# Reworking a minibinder against UPF0102 protein CND43_00970

The starting design was a helical minibinder of 90 residues that laid its third helix against the target, the Flavobacteriales UPF0102 protein CND43_00970. All structures and effects described here came from computation, with none measured by experiment.

Target sequence: MSKAYDFGKKAEDLAAAYLIKSGYSLLERNYRYLKAEVDLIVQKEDLLVAVEVKARSDGFMVALHESITPKKIKLLVSAIDHYVQTSALDVSVRFDIITFIYKNGNWHKNHIENAFYSFG

Starting design: EPSEALRELARRFVALGLRVAGPGGDKELLAFLRERLPFFEFHYFKRNAHAWRREAKTKSEEELAEEAAREMGEEEARLVEKILRIAEEA

Structure prediction before any mutation:
């Protein structure tokens, strides 16, 4: 199994575990609709959160919400809208980014809530 | 301290949220807003509405409005004005 696959899989596992410990229920992993893939879909009460997980091992930091293109955002919105409609969930939706940097044998997490649209 | 204008805006916003929130809420108005607001703006509103319905179990509507006014920045206030204007068209 490739190191890149193992690396990304580990980061998603860590994100899922972190979110579950934070009180979220994990509803979907790698949810696909049309050309979009949502890494994690989690829920706490009437809040549904679509989570993008990013991981790097070289220590480079990019403004992660800035690296997500408008085209990708539109695809992710259509996927989540479809999920909510077909699941008959009465929820509000938020998009989060969780980043992991693997450096010197340690994982460093940053959780950015409401990453695509901020009102301050 | 928020201005009186911002407090009044927040009171109207909280009242709108409580009107649509929960099983007994005004679903026609909620659908009207969903159809006319971009996805992220609609869900900004819906998240607040749901939160206020839960908080209303222990806080008055005035307390909710005062807290909303304290948290409302210029960008949020402009969005809230837009949401309220659209709701008045229903």
């Amino acid at each position: 199994m490739s190191k890149a696959y193992d690396f990304g899989k580990k980061a998603e596992d860590l994100a899922a575990a972190y979110l579950i410990k934070s009180g979220y229920s994990l509803l979907e992993r790698n949810y696909r609709y049309l050309k979009a893939e949502v890494d994690l879909i989690v829920q706490k009460e009437d809040l549904l959160v679509a989570v993008e997980v990013k991981a790097r091992s070289d220590g480079f930091m990019v403004a992660l919400h800035e690296s997500i293109t408008p085209k990708k955002i539109k695809l992710l919105v259509s996927a989540i809208d479809h999920y909510v409609q077909t699941s008959a969930l009465d929820v509000s939706v938020r998009f989060d980014i969780i980043t992991f940097i693997y450096k010197n044998g340690n994982w460093h997490k940053n959780h950015i809530e409401n990453a695509f649209y901020s009102f301050g | 301290e928020p201005s009186e204008a911002l407090r009044e805006l927040a009171r109207r916003f909280v009242a709108l949220g409580l009107r649509v929130a929960g099983p007994g809420g005004d679903k026609e108005l909620l659908a009207f807003l969903r159809e006319r607001l971009p996805f992220f703006e609609f869900h900004y509103f819906k998240r607040n509405a749901h939160a206020w319905r839960r908080e209303a179990k222990t806080k008055s509507e005035e307390e909710l409005a005062e807290e909303a006014a304290r948290e409302m920045g210029e960008e949020e206030a402009r969005l809230v004005e837009k949401i309220l204007r659209i709701a008045e068209e229903a």

At one end of that helix, the binder's Phe39 and Phe40 covered a hydrophobic patch around target Val77 and Phe95. In the middle, His43, Lys46 and Arg47 hydrogen-bonded to the target backbone at Val91 and Val93. Farther along, His50 and Arg54 met an acidic target loop containing Glu45 and Asp46. Binder Tyr44, together with Glu75 and Leu79 from the fifth helix, lay against target Phe119.

Each step made substitutions in the working design, meaning the best binder so far.

## Step 1: Tyrosine in place of Glu41, lysine in place of Arg53, asparagine in place of Arg54

Of these third-helix residues, only Arg54 had steady contacts, forming salt bridges with target Glu45 and Asp46. The variant was predicted to bind more weakly. Tyr41 packed against target Phe119 and hydrogen-bonded to its backbone, but Lys53 and Asn54 had no steady partners. The lost charge pairing probably outweighed the gain.

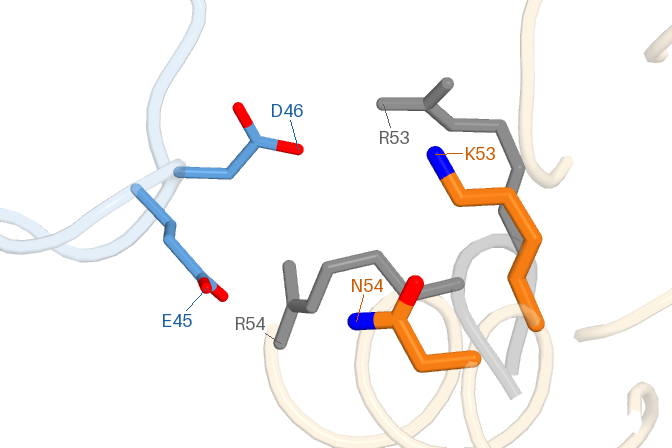
Asn54 and Lys53 near target Glu45 and Asp46, with old side chains gray, new ones orange and target residues blue. Dashes in these pictures mark polar contacts in a single prediction; the text follows the consensus of the predictions, so the two can differ.

## Step 2: Alanine in place of Phe39, tyrosine in place of Phe40, phenylalanine in place of Tyr44

The original phenylalanines shared the hydrophobic patch, while Tyr44 touched target Phe119. Predicted binding was far worse, and the binder could not be placed reliably. Removing a ring and bringing a hydroxyl to a nonpolar surface may both have hurt.

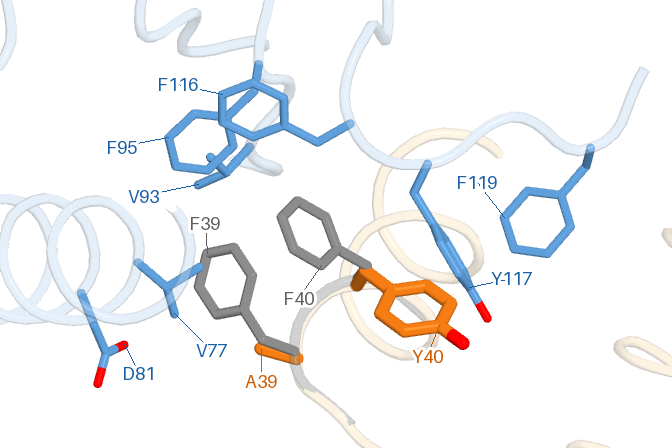
Tyr40 and Ala39, overlaid on the earlier pose, near target Val77, Phe95 and Phe116.

## Step 3: Serine in place of Lys27

Lys27, in the second helix, had no lasting contact with the target. The variant was predicted to bind about as well and was not kept. Serine also lacked a partner, which probably explains the indifference.

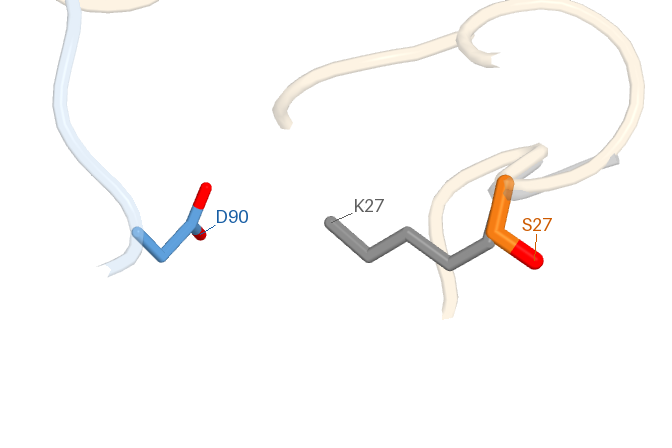
Serine in place of Lys27, shown with target Asp90.

## Step 4: Arginine in place of His43

His43 rested on target Ser92 and Val93 and hydrogen-bonded to the latter's backbone. With arginine, the design was predicted to bind far more weakly. No dependable pose emerged; perhaps the longer, charged side chain could not fit where the compact ring had.

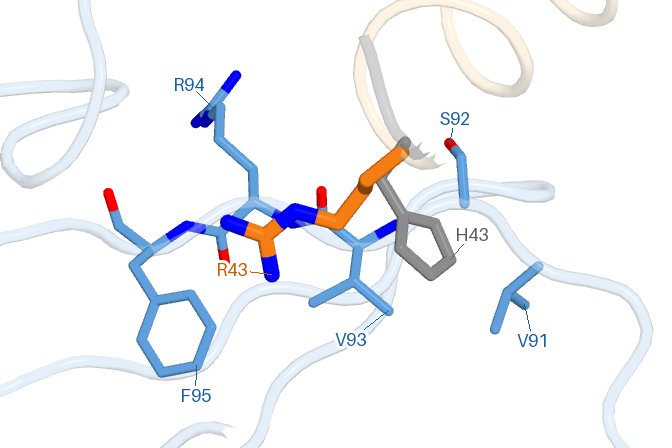
Arg43, overlaid on the earlier pose, beside target Val91 through Phe95.

## Step 5: Proline in place of Lys27, leucine in place of Arg47, serine in place of Arg54

Lys27 had no steady partner, and Arg54 paired with the acidic loop. Arg47 lay across target Leu47, Ser92 and Arg94 while bonding to the Val93 backbone. This combination was predicted to bind much worse, with its placement uncertain. Lost arginine contacts or a proline-distorted helix could have been responsible.

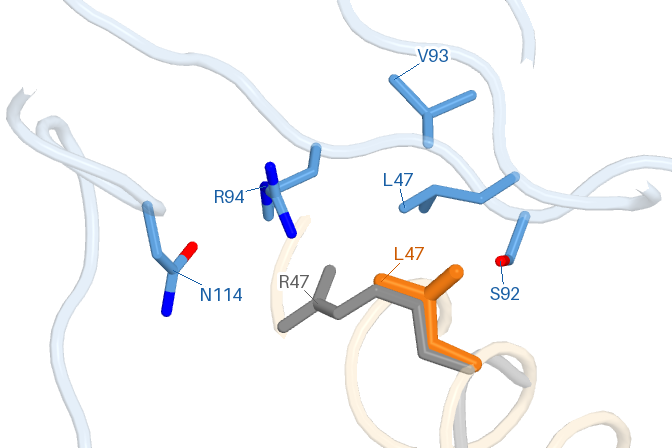
Leucine in place of binder Arg47, overlaid on the earlier pose, near target Leu47, Val93 and Arg94.

## Step 6: Tyrosine in place of Phe40, methionine in place of Glu41, isoleucine in place of Arg54

Phe40 touched target Ile73, Val77, Phe95, Phe116 and Tyr117; Glu41 had no steady partner, and Arg54 held its salt bridges. Binding was predicted to be far weaker, and no convincing complex formed. Tyr40 had now appeared in two poor variants, though never alone, and losing the salt bridges may also have mattered.

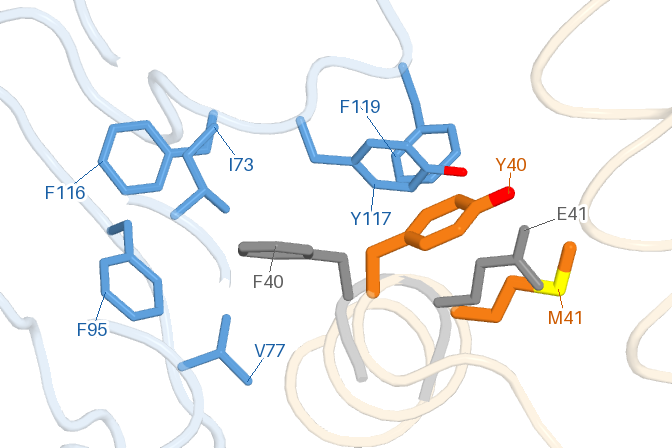
Tyr40 and Met41, overlaid on the earlier pose, near target Phe95, Phe116 and Phe119.

## Step 7: Arginine in place of Pro23, aspartate in place of Pro38, leucine in place of Phe40

Both prolines sat in loops without steady target contacts, whereas Phe40 occupied the hydrophobic patch. The variant was predicted to bind far more tightly and became the working design.

Leu40 packed against target Val77, Phe95, Phe116 and Ser118. Asp38 just grazed that serine, and Arg23 made no steady contact. Elsewhere, binder Arg47 gained packing against target Val93 and a hydrogen bond to Asn114. The smaller leucine may have let the helix settle more closely, or replacing the prolines may have relaxed the loops; their separate contributions were unknown.

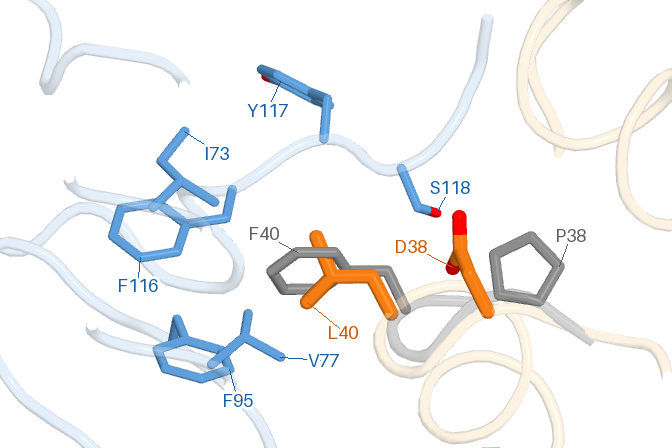
Leu40 and Asp38 with target Val77, Phe95, Phe116 and Ser118.

## Step 8: Phenylalanine in place of Leu40, glutamine in place of His43, histidine in place of Lys46

Leu40 sat on the patch and His43 on the target strand. Lys46 formed a salt bridge with target Asp90 and bonded to the Val91 backbone. Together, the substitutions were predicted to make binding much worse.

Phe40 reached target Ile73 again and Gln43 kept the backbone bond, but His46 retained only packing against target Ser92. Binder Lys27 picked up target Asp90, while binder Arg34 and Phe39 lost target Asp81. Losing the polar contacts of Lys46 was one plausible cause.

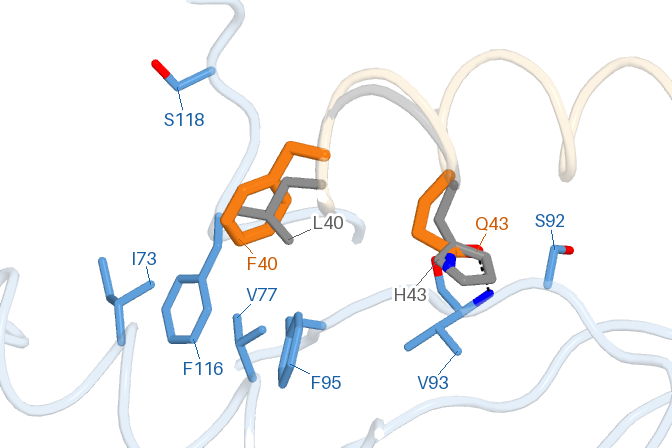
Phe40 and Gln43 with target Ile73, Val93 and Phe95.

## Step 9: Glutamine in place of His43, arginine in place of Tyr44, histidine in place of Lys46

His43 and Lys46 held the target backbone, and Tyr44 leaned on target Phe119. Again the variant was predicted to bind far more weakly. It lacked a reliable pose, possibly because polar anchoring and aromatic packing were disturbed at once.

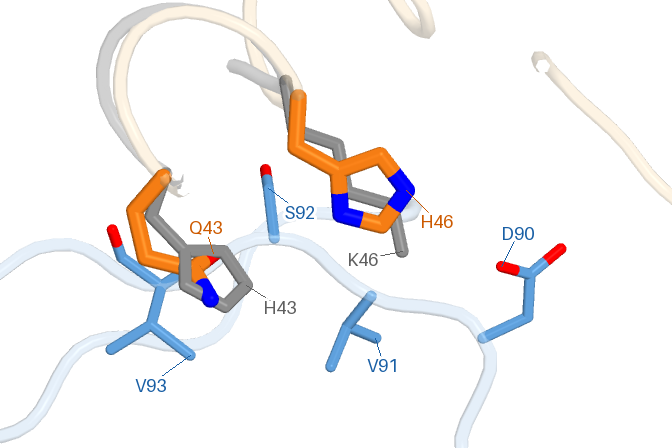
His46 and Gln43 beside target Asp90 through Val93.

## Step 10: Leucine in place of Phe39, proline in place of Arg47, aspartate in place of Arg53

In the working design, Phe39 touched target Val77, Asp81, Val93 and Phe95, Arg47 gripped the strand, and Arg53 paired with target Asp46. Far worse binding was predicted, with no trustworthy placement. Proline could have disrupted the main helix, and aspartate could have repelled the acidic loop.

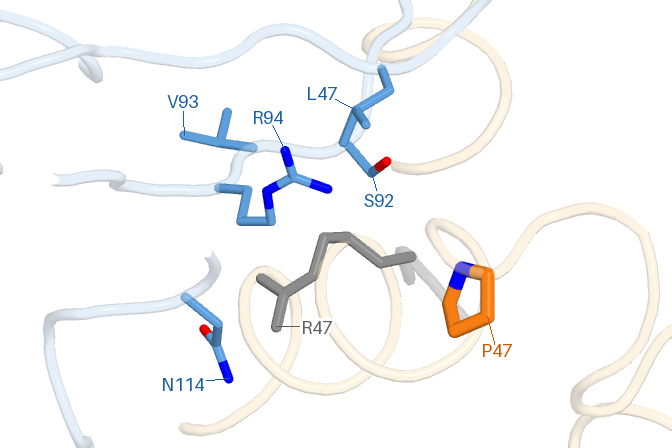
Pro47, overlaid on the earlier pose, near target Val93, Arg94 and Asn114.

## Step 11: Methionine in place of Phe39, lysine in place of His50, tryptophan in place of Leu79

Phe39 covered the patch, His50 contacted target Asp46 and Val91, and Leu79 met target Phe119. The result was predicted to bind much more weakly, and its pose was unresolved. Flexible chains may have replaced the rings poorly, or tryptophan may have crowded the interface.

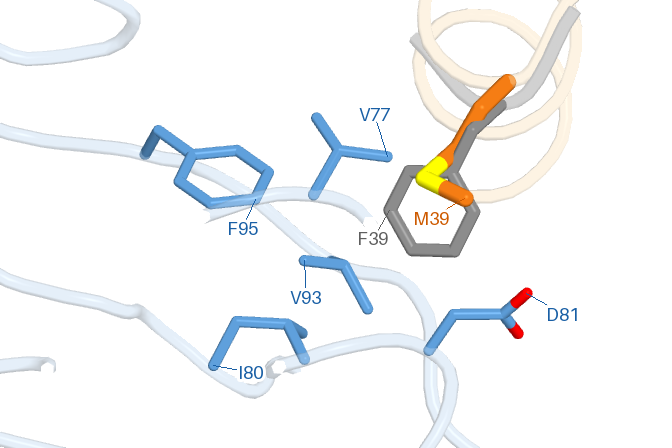
Met39, overlaid on the earlier pose, among target Val77, Ile80, Val93 and Phe95.

## Step 12: Tyrosine in place of His50

His50 packed against target Asp46 and Val91 and hydrogen-bonded to the former. This variant was predicted to bind better, so it became the working design. Tyr50 kept both packing partners, added target Asp90 and moved its hydrogen bond there, although binder Leu40 lost touch with target Val77. The longer, hydroxyl-tipped side chain probably spanned the two target loops better.

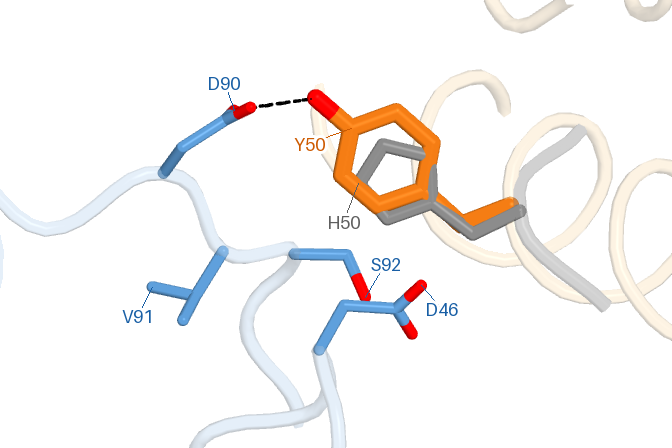
Tyrosine in place of His50, with target Asp46, Asp90 and Val91.

## Step 13: Glycine in place of Arg47

Arg47 packed against target Leu47 and Ser92 through Arg94, bonding to the Val93 backbone and Asn114. Predicted binding became far weaker, leaving no credible pose. Glycine has no side chain and favors flexibility, so both contacts and helix stability probably suffered.

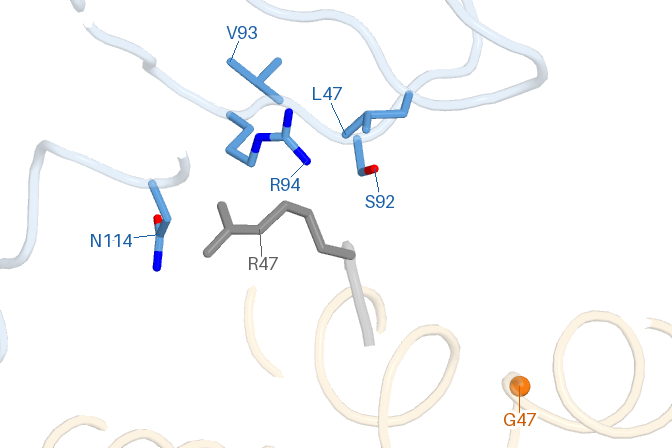
Gly47, overlaid on the earlier pose, near target Leu47, Val93 and Asn114.

## Step 14: Glutamine in place of Lys46

Lys46 engaged target Asp90, Val91 and Ser92. This substitution alone gave a design predicted to bind far worse, without a reliable placement. Glutamine can donate hydrogen bonds but cannot form a salt bridge, suggesting that lysine's charge or reach mattered.

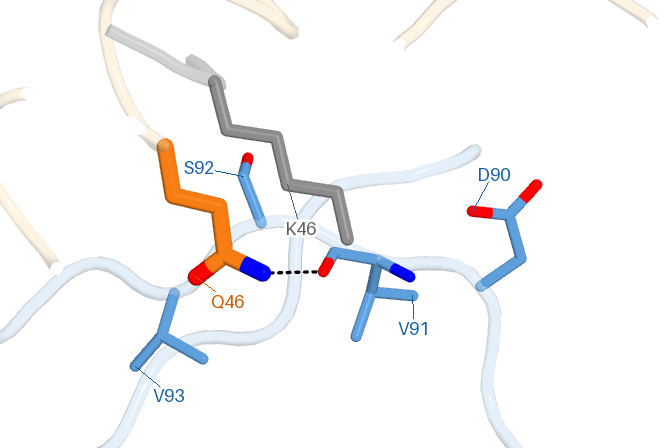
Glutamine in place of Lys46, beside target Asp90, Val91 and Ser92.

## Step 15: Glutamine in place of Arg47

Arg47 linked the target strand with target Leu47 and Asn114. The glutamine variant was predicted to bind worse. Gln47 preserved both hydrogen bonds but no longer reached target Leu47. Elsewhere, the binder gained packing against target Val77 and Tyr117, while its Tyr44 and Leu79 lost target Phe119. The retained hydrogen bonds may explain why this cost less than glycine.

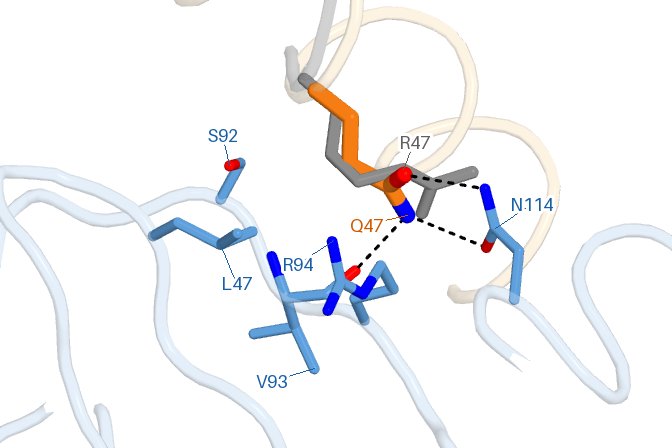
Glutamine in place of Arg47, with target Leu47, Val93 and Asn114.

## Step 16: Aspartate in place of Arg47

Arg47 supplied hydrogen bonds to target Val93 and Asn114. With aspartate, the binder was predicted to bind much more weakly and could not be positioned with confidence. This short, negative side chain probably lacked both the reach and the hydrogen-bond donor needed.

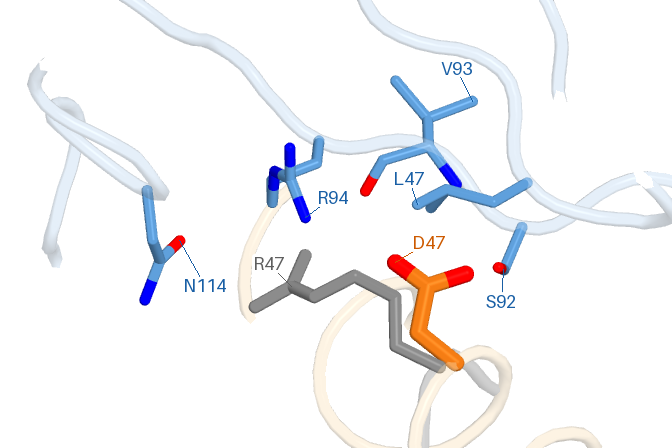
Asp47, overlaid on the earlier pose, near target Val93, Arg94 and Asn114.

## Step 17: Proline in place of Leu40, glutamine in place of His43, methionine in place of Leu79

Leu40 touched target Phe95 and Phe116, His43 the strand, and Leu79 target Phe119. The trio was predicted to bind far worse, and its contacts could not be established. Proline within the main helix was a likely liability, though it was not tested alone.

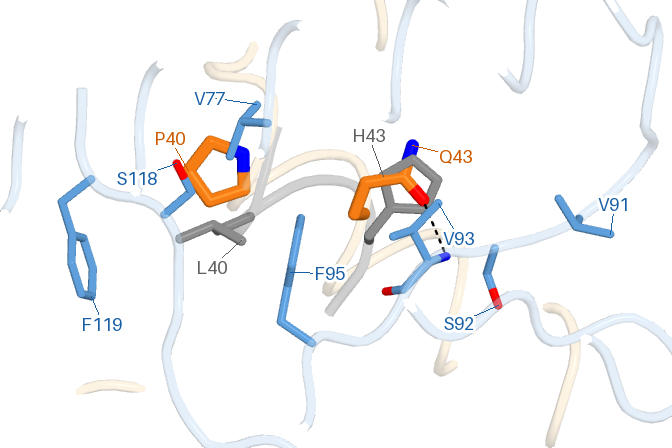
Pro40 and Gln43 with target Ser92, Val93 and Phe95.

## Step 18: Leucine in place of Glu41

Glu41 only brushed target Ser118 and Gly120. Even so, the variant was predicted to bind far more weakly and had no dependable pose. Such light contacts did not explain a loss this large.

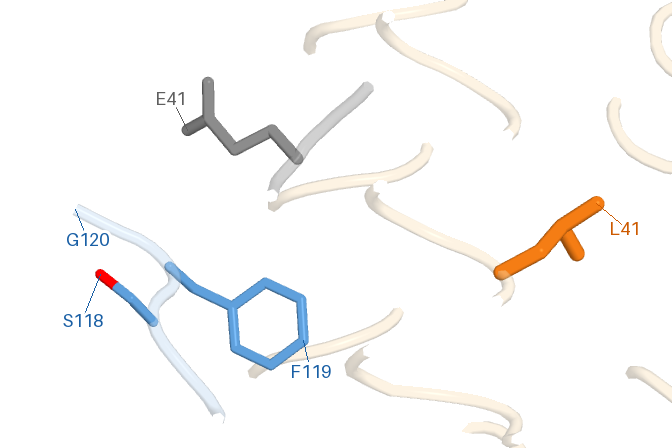
Leu41, overlaid on the earlier pose, near target Ser118, Phe119 and Gly120.

## The final design and what this target wants

The best design came from step 12 and was predicted, with a confidently modelled interface, to bind far more tightly than the start. It carried arginine in place of Pro23, aspartate in place of Pro38, leucine in place of Phe40 and tyrosine in place of His50.

Final design: EPSEALRELARRFVALGLRVAGRGGDKELLAFLRERLDFLEFHYFKRNAYAWRREAKTKSEEELAEEAAREMGEEEARLVEKILRIAEEA

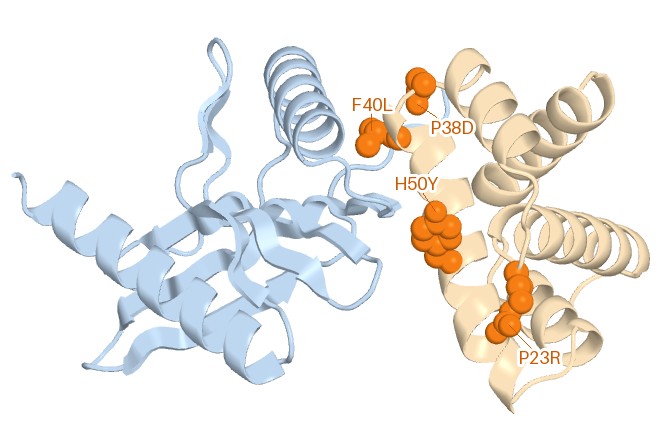
The final complex, with the target pale blue, the binder pale orange and the substituted side chains as orange spheres.

The predictions favored a helix with a hydrophobic end and a polar middle. Single substitutions gave the clearest evidence: compact histidine at binder position 43 for the target strand, positive lysine at 46 for target Asp90, long, hydrogen-donating arginine at 47, and tyrosine at 50 between target Asp46 and Asp90.

Contacts and combined substitutions gave less direct support to Phe39 and Leu40 on the hydrophobic patch, Tyr44 and Leu79 against target Phe119, and arginines at 53 and 54 facing the acidic loop. The predictions argued against arginine at 43, glutamine at 46, shorter side chains at 47 and leucine at 41, and more tentatively against tyrosine at 40 or proline within a helix.